Our target is a protein from Alphaproteobacteria that contains a transglycosylase SLT domain. The site we care about combines a helical surface with a neighbouring stretch of loop.

Here is the target sequence: MELVIRPALTFLNMEGAAAERLLLGTAIQESGCGLYLRQRNRGPALGIFQMEPATHQDIWNNWLRWQIAPRDRILGYLATQEAPDANRLVTDLFYAAILCRLHYRRIAEALPDANDLDALANYWKRHYNTLKGRGTVQEFTDNWKRFHGRTS

And here is our starting design, a 69-residue minibinder: MSEREKVYKEVEEYLEFVEENGFSGPYMYEQLKIALELAKENPDDERYLANLKEELAFLKEAYEASQSE

This is the structural model for those sequences.
């Protein structure tokens, strides 16, 4: 996962430990970092970060449309002149990380301290999970700790 | 005037400018308004001031891009 997230953030010039940890925590919570895909009849969310097609479309139409430098960089990577089908979120992990980072970049609230897991969990809950409302801060933190194998 | 107060004034003036000129890309306009409010609510947290500056830059770039069409 780190082999995808950090390169995507560097590609965007949106690096930072807080952003890296937020994206990693989001992937862990939403899909178990791809190991525990929850692709079921639960709704339209796509890929390792479980981004809805409507969110994908909104990022392109209402943010990237006016943010020329990142837009042109992403289109260059995709070798296209327009936004890809949202299914690219499933087939291209690098693209999925780019879009997840852009979702959070659009949020007016500043990223929390990289070392504050509770703050990262609350940030995810307020700004990412809001569309579905089913995940919890406790789940995020528990899944993070489980993923990183804390000693008992 | 403090650096923070200068930024607030610049943001407030730019929001009025954009509103008067009818910019068609409202997302960044709304996000800048929210960012200004959050910075004012968190006056001792420099992360919110830094984020406010970035949101202002985003709106300026978007507005300028819209005028080049």
């Amino acid at each position: 996962m780190e082999l995808v997230i950090r390169p995507a953030l560097t590609f965007l010039n949106m690096e930072g430990a807080a952003a890296e940890r937020l994206l990693l925590g989001t992937a862990i919570q939403e899909s178990g970092c791809g190991l525990y895909l929850r692709q079921r009849n639960r709704g339209p969310a796509l890929g390792i970060f479980q981004m809805e097609p409507a969110t994908h479309q909104d990022i392109w139409n209402n943010w990237l449309r006016w943010q020329i430098a990142p837009r042109d960089r992403i289109l260059g990577y995709l070798a296209t002149q327009e936004a890809p089908d949202a299914n690219r979120l499933v087939t291209d992990l690098f693209y999925a990380a780019i879009l997840c980072r852009l979702h959070y970049r659009r949020i007016a609230e500043a990223l929390p301290d990289a070392n504050d897991l509770d703050a990262l969990a609350n940030y995810w809950k307020r700004h990412y999970n809001t569309l579905k409302g089913r995940g919890t801060v406790q789940e995020f933190t528990d899944n993070w700790k489980r993923f990183h194998g804390r000693t008992s | 005037m403090s650096e923070r107060e200068k930024v607030y004034k610049e943001v407030e003036e730019y929001l009025e400018f954009v509103e008067e000129n009818g910019f068609s890309g409202p997302y960044m306009y709304e996000q800048l308004k929210i960012a200004l409010e959050l910075a004012k609510e968190n006056p001792d947290d420099e992360r919110y001031l830094a984020n406010l500056k970035e949101e202002l830059a985003f709106l300026k770039e978007a507005y300028e891009a819209s005028q080049s069409e």

On one side of the site, the target presents W63, W66, Q67 and I68. On the other, its R105 and R106 lead into a loop running from I107 to D113. The binder meets this surface mainly with its second and third helices. Every structure and outcome we discuss is a computer prediction, untested by experiment. We build each variant on the best design so far, the current lead.

We begin with N51A and F58D, in the binder's third helix. N51 hydrogen-bonds to the target's A108 backbone and touches A110, while F58 lies against the target's W63, Q67 and R105. This variant comes out far ahead in the prediction and becomes the current lead. A51 still touches A110, and D58 keeps a backbone hydrogen bond to Q67 while taking over the salt bridge to R105 from the binder's E55. Aspartate may be the better placed partner for that arginine, though we cannot separate the two replacements.

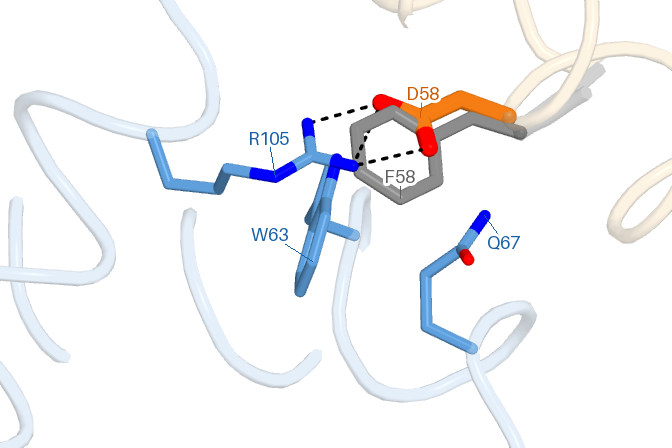
F58D beside the target's W63, Q67 and R105, with the old side chain in gray, the new one in orange and target residues in blue. Only one of the repeated predictions is pictured each time, with dashes for its possible hydrogen bonds; the text goes by what most predictions agree on, which may be fewer bonds.

Further along that helix, we try A65L and S66D. The alanine touches the target's I68, and the serine its W66. The pair scores far below the current lead, with no reliable placement on the target. Leucine may be too bulky here, or a carboxylate may sit poorly against tryptophan.

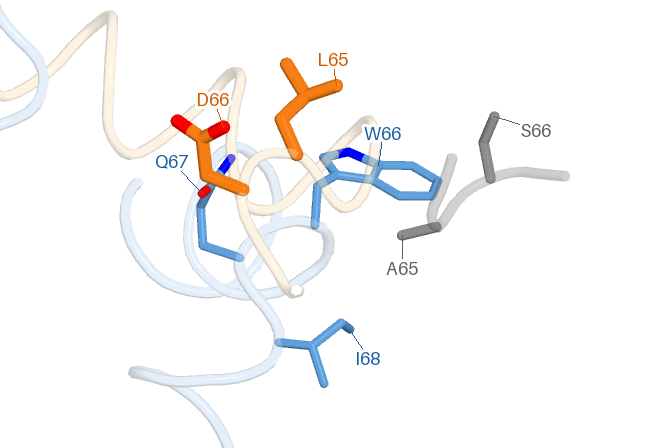
A65L and S66D, overlaid on the earlier pose, near the target's W66, Q67 and I68.

What about E64K and E69M? The binder's E64 has no steady contact, while E69, at its tail, forms a salt bridge with the target's R65 and touches W66. Together they are predicted to diminish binding sharply. The pose is uncertain, so contacts cannot tell us why.

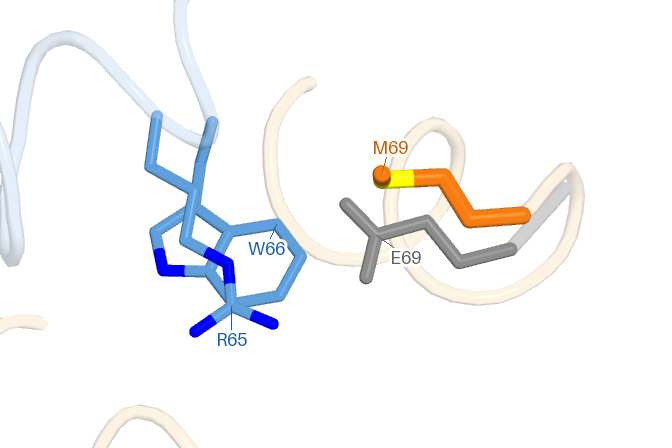
E69M, overlaid on the earlier pose, near the target's R65 and W66.

Now take L38N with E69D. L38, in the second helix, rests on the target's A108 and E109, and E69 pairs with the target's R65. This variant falls far behind in the prediction and has no dependable pose. Asparagine could spoil a nonpolar contact, and the shorter acid might not reach the arginine.

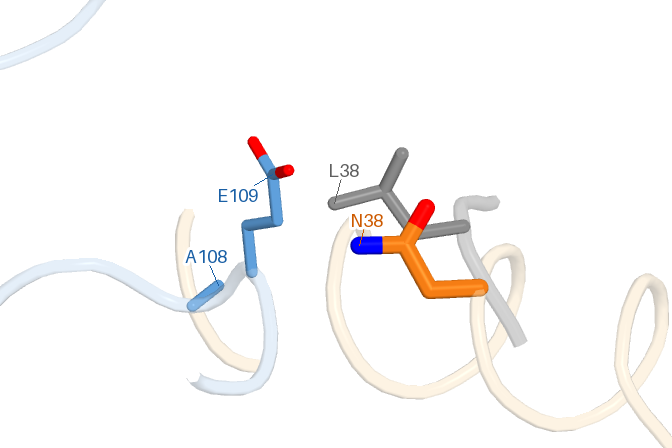
L38N beside the target's A108 and E109.

Next come R47H, Y48W and A65M, all in the third helix. The arginine touches the target's P112, the tyrosine its E109 and A110, and the alanine its I68. The variant is predicted to bind much more weakly, and its position is unresolved. Two side chains grow, so crowding is one possibility.

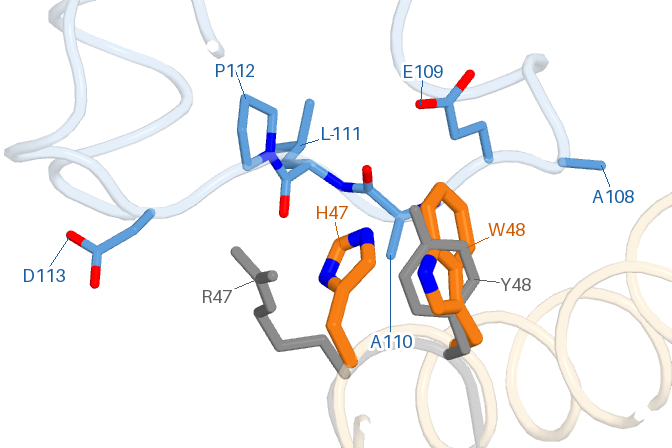
R47H and Y48W, overlaid on the earlier pose, along the target's loop from A108 to D113.

Consider E55Q with E69M. In the current lead, E55 sits in the third helix against the target's A108, and E69 meets the target's R65 and W66. This pair scores far above the current lead, and we carry both forward. Q55 adds a hydrogen bond to the target's I107 backbone, while M69 stays on W66 and loses the salt bridge. An amide can donate a hydrogen bond to a backbone carbonyl, which a charged glutamate cannot, and that may explain the gain. E69M has now appeared on both sides of the comparison, so its own contribution is unclear.

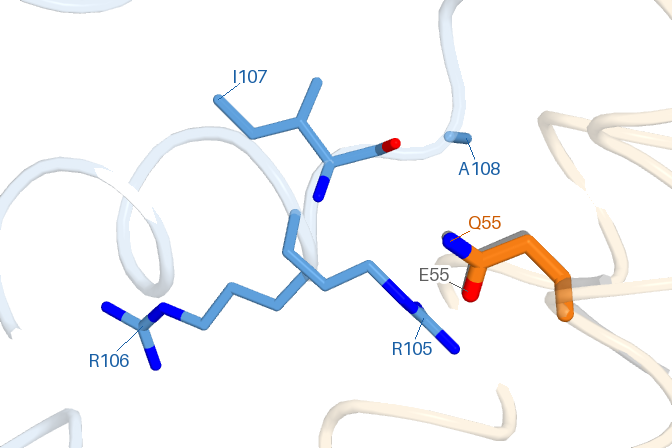
E55Q beside the target's R105, R106, I107 and A108.

From there we make I34F and A62F. I34, in the second helix, touches the target's A108, and A62, in the third, touches its W66. Predicted binding drops steeply, and no trustworthy pose emerges. Two new aromatic rings may be more than these contacts can accommodate.

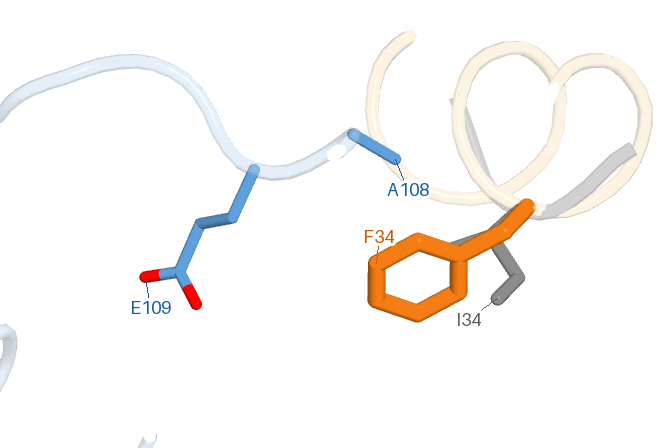
I34F, overlaid on the earlier pose, near the target's A108 and E109.

Suppose we combine A51L, E54A and A62G. These third-helix positions meet the target's A110, R105 and W66, respectively. The combination comes out far behind in the prediction, without a settled pose. Leucine might crowd the loop, alanine removes a charge near the arginine, and glycine tends to loosen a helix, so any of them could contribute.

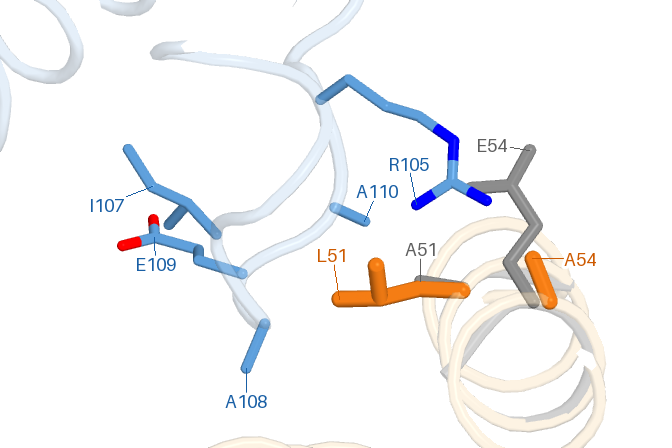
A51L and E54A, overlaid on the earlier pose, near the target's R105 and I107 to A110.

Another variant carries F23M, E54V and D58E. F23, in a binder loop, leans on the target's W66, while E54 touches the target's R105 and D58 bridges to it. It scores far below the current lead, and we cannot place it reliably. Removing one acid and lengthening the other may upset the fit around R105.

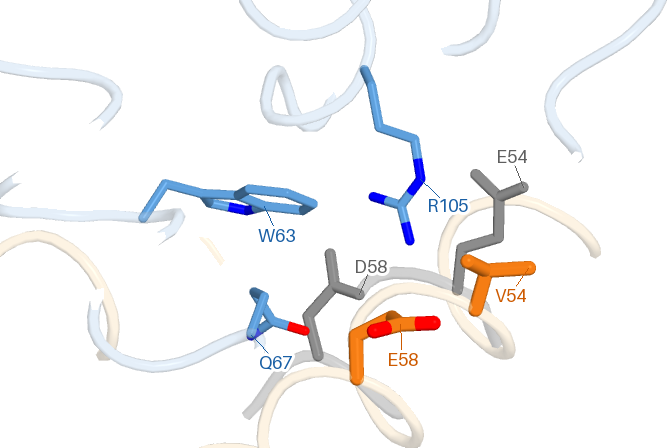
D58E and E54V, overlaid on the earlier pose, near the target's W63, Q67 and R105.

We turn to A35V, R47K and Q55S, all facing the target's loop. The second-helix alanine touches A108 there, the arginine touches P112, and the glutamine bonds to the I107 backbone. These replacements are predicted to diminish binding greatly, leaving the pose in doubt. Serine may be too short for that hydrogen bond, although the other two could matter as well.

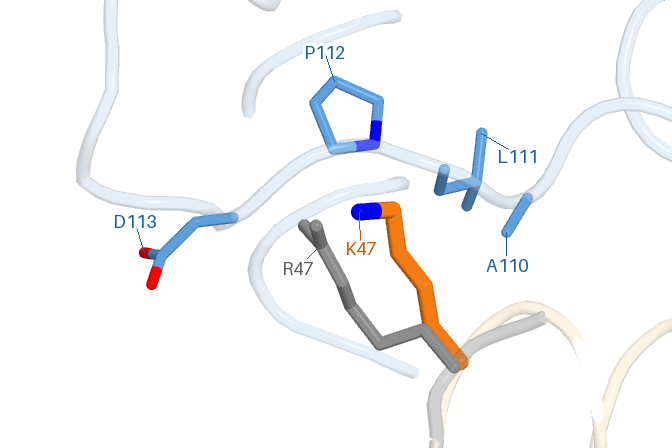
R47K, overlaid on the earlier pose, near the target's A110, L111, P112 and D113.

What happens with E54Q and D58M? Both binder acids contact the target's R105, D58 through its salt bridge. The variant lands far behind in the prediction, with no convincing pose. Both new side chains are neutral, so a plausible cause is lost attraction to the arginine.

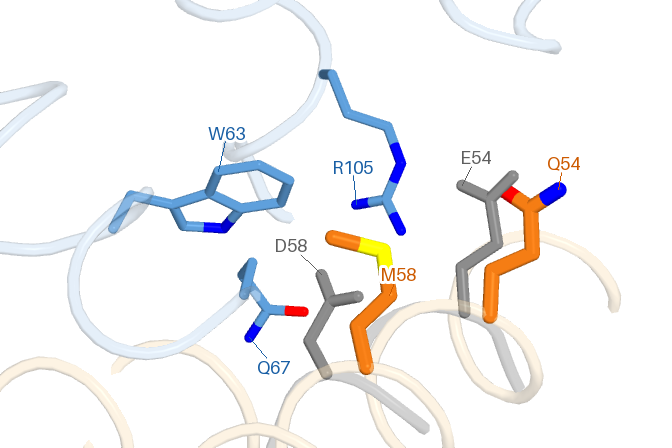
D58M and E54Q, overlaid on the earlier pose, near the target's W63, Q67 and R105.

Now we replace three alanines in the third helix, with A51F, A62V and A65R. The first touches the target's A110, the second its W66, and the third both W66 and I68. The result is predicted to bind far more weakly, and its placement is unclear. Small side chains may be what lets this helix lie close to the target.

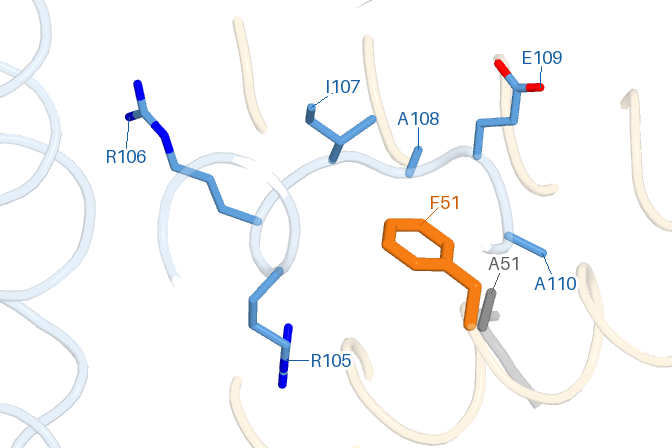
A51F, overlaid on the earlier pose, near the target's R105 to A110.

Then we have A35R and Q55R. Both original residues touch the target's A108, and the glutamine also bonds to its I107 backbone. This pair scores well below the current lead, a large loss with no reliable pose. Long, positive side chains could crowd the loop or be repelled by the target's R105 and R106.

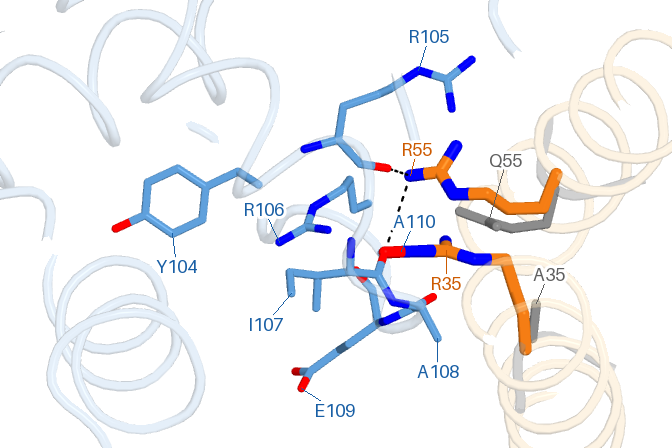
Q55R and A35R beside the target's Y104 to A110.

Let us try E54Q, D58F and M69E, which returns two positions to their starting residues. The binder's E54 and D58 engage the target's R105, and M69 rests on its W66. The variant comes out far behind in the prediction, but here we have a pose to examine. Q54 hydrogen-bonds to R105, F58 lies against the target's W63, Q67 and R105, and E69 regains its bridge to the target's R65. The bridge from position 58 to R105 is gone, and the binder's A35 and S66 lose their contacts. This suggests that charge pairing at R105 matters more than aromatic packing, though three things change at once.

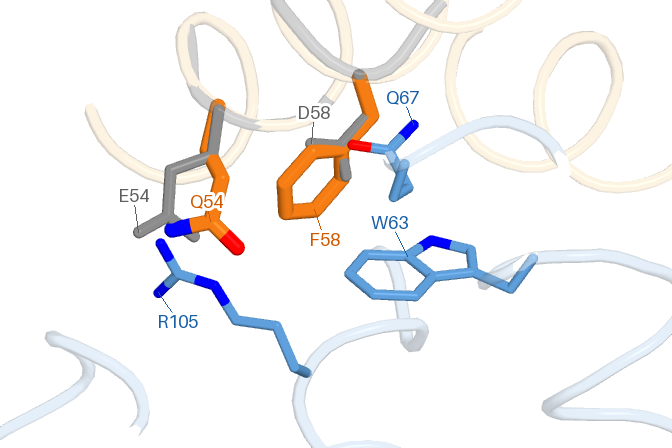
D58F and E54Q beside the target's W63, Q67 and R105.

Now consider E20K, F23I and E61M. E20, in the first helix, has no steady contact, F23 touches the target's W66, and E61, in the third helix, only grazes W66 and Q67. The set is predicted to boost binding and becomes the current lead. M61 settles against Q67, while neither K20 nor I23 holds a steady contact. The binder's S24 now meets W66 and its M28 meets Q67, although its S66 leaves W66 and its Y27 loses a hydrogen bond to the target's R106 backbone. Rearranged packing around W66 and Q67 may be responsible, but no single replacement can take the credit.

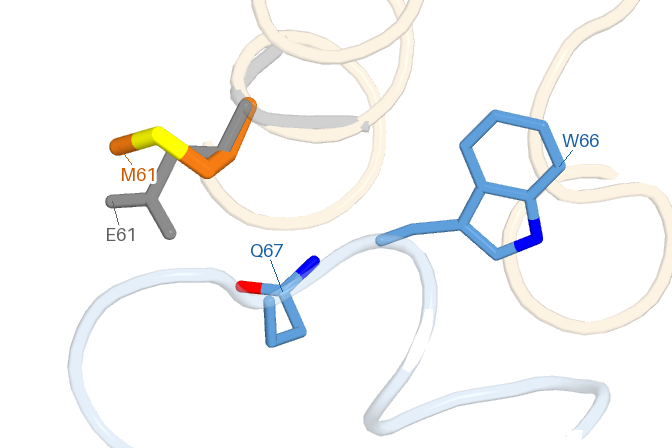
E61M beside the target's W66 and Q67.

On that design we make A35T and A62I. These alanines touch the target's A108 and W66, respectively. The variant is predicted to bind much more weakly and finds no clear pose. Both new side chains branch near the backbone, which could hinder close packing or strain the helices.

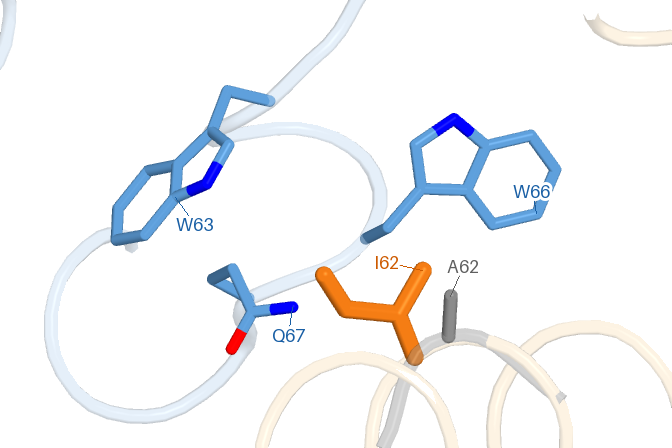
A62I, overlaid on the earlier pose, near the target's W63, W66 and Q67.

We also try Q31H with R47K. Q31, in the second helix, hydrogen-bonds to the target's A108 backbone, and R47 touches its P112. The pair scores far below the current lead, and its pose is uncertain. Histidine may not reproduce glutamine's bonding geometry, but R47K has appeared in a losing variant before and could share the blame.

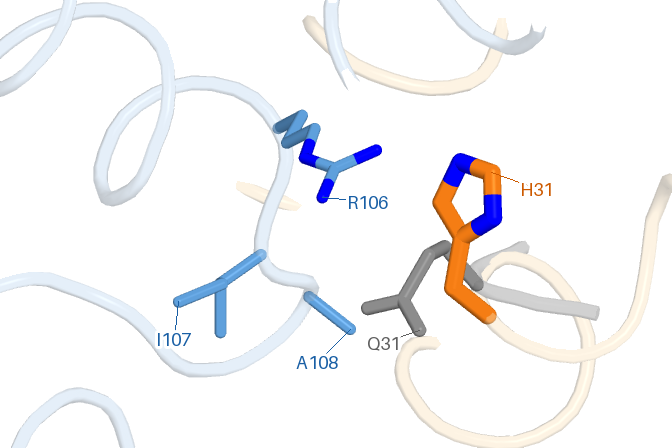
Q31H, overlaid on the earlier pose, near the target's R106, I107 and A108.

Our best design therefore carries E20K, F23I, N51A, E55Q, F58D, E61M and E69M. It comes out far ahead of the start in the prediction, with a confidently modelled interface.

Here is its sequence: MSEREKVYKEVEEYLEFVEKNGISGPYMYEQLKIALELAKENPDDERYLAALKEQLADLKMAYEASQSM

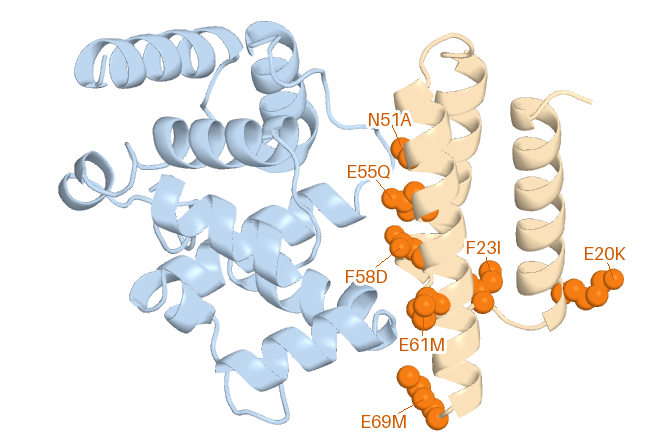
The whole final complex, with the target in pale blue, the binder in pale orange and side chains that differ from the start as orange spheres.

So what does this target want from a binder? Our replacements always come in groups, so the lessons for single positions are inferences. The predictions favor acids facing the target's R105, with aspartate at binder position 58 and glutamate at 54 both forming salt bridges in the best design. They favor glutamines at binder positions 31 and 55, the first bonding to the target's backbone at A108 and the second at R106 and I107. The binder's I34, L38, R47 and Y48 cover that same loop. Around the target's W63, W66 and Q67, the favored surface is largely nonpolar, with tyrosine at binder position 27 and flexible methionines at 28, 61 and 69.

The predictions also favor keeping alanine at binder positions 35, 51, 62 and 65, since every variant that enlarges one of these alanines falls far behind. They argue against adding bulk at those close contacts, neutralizing the acids beside R105, or trading away the glutamines that reach the target's backbone.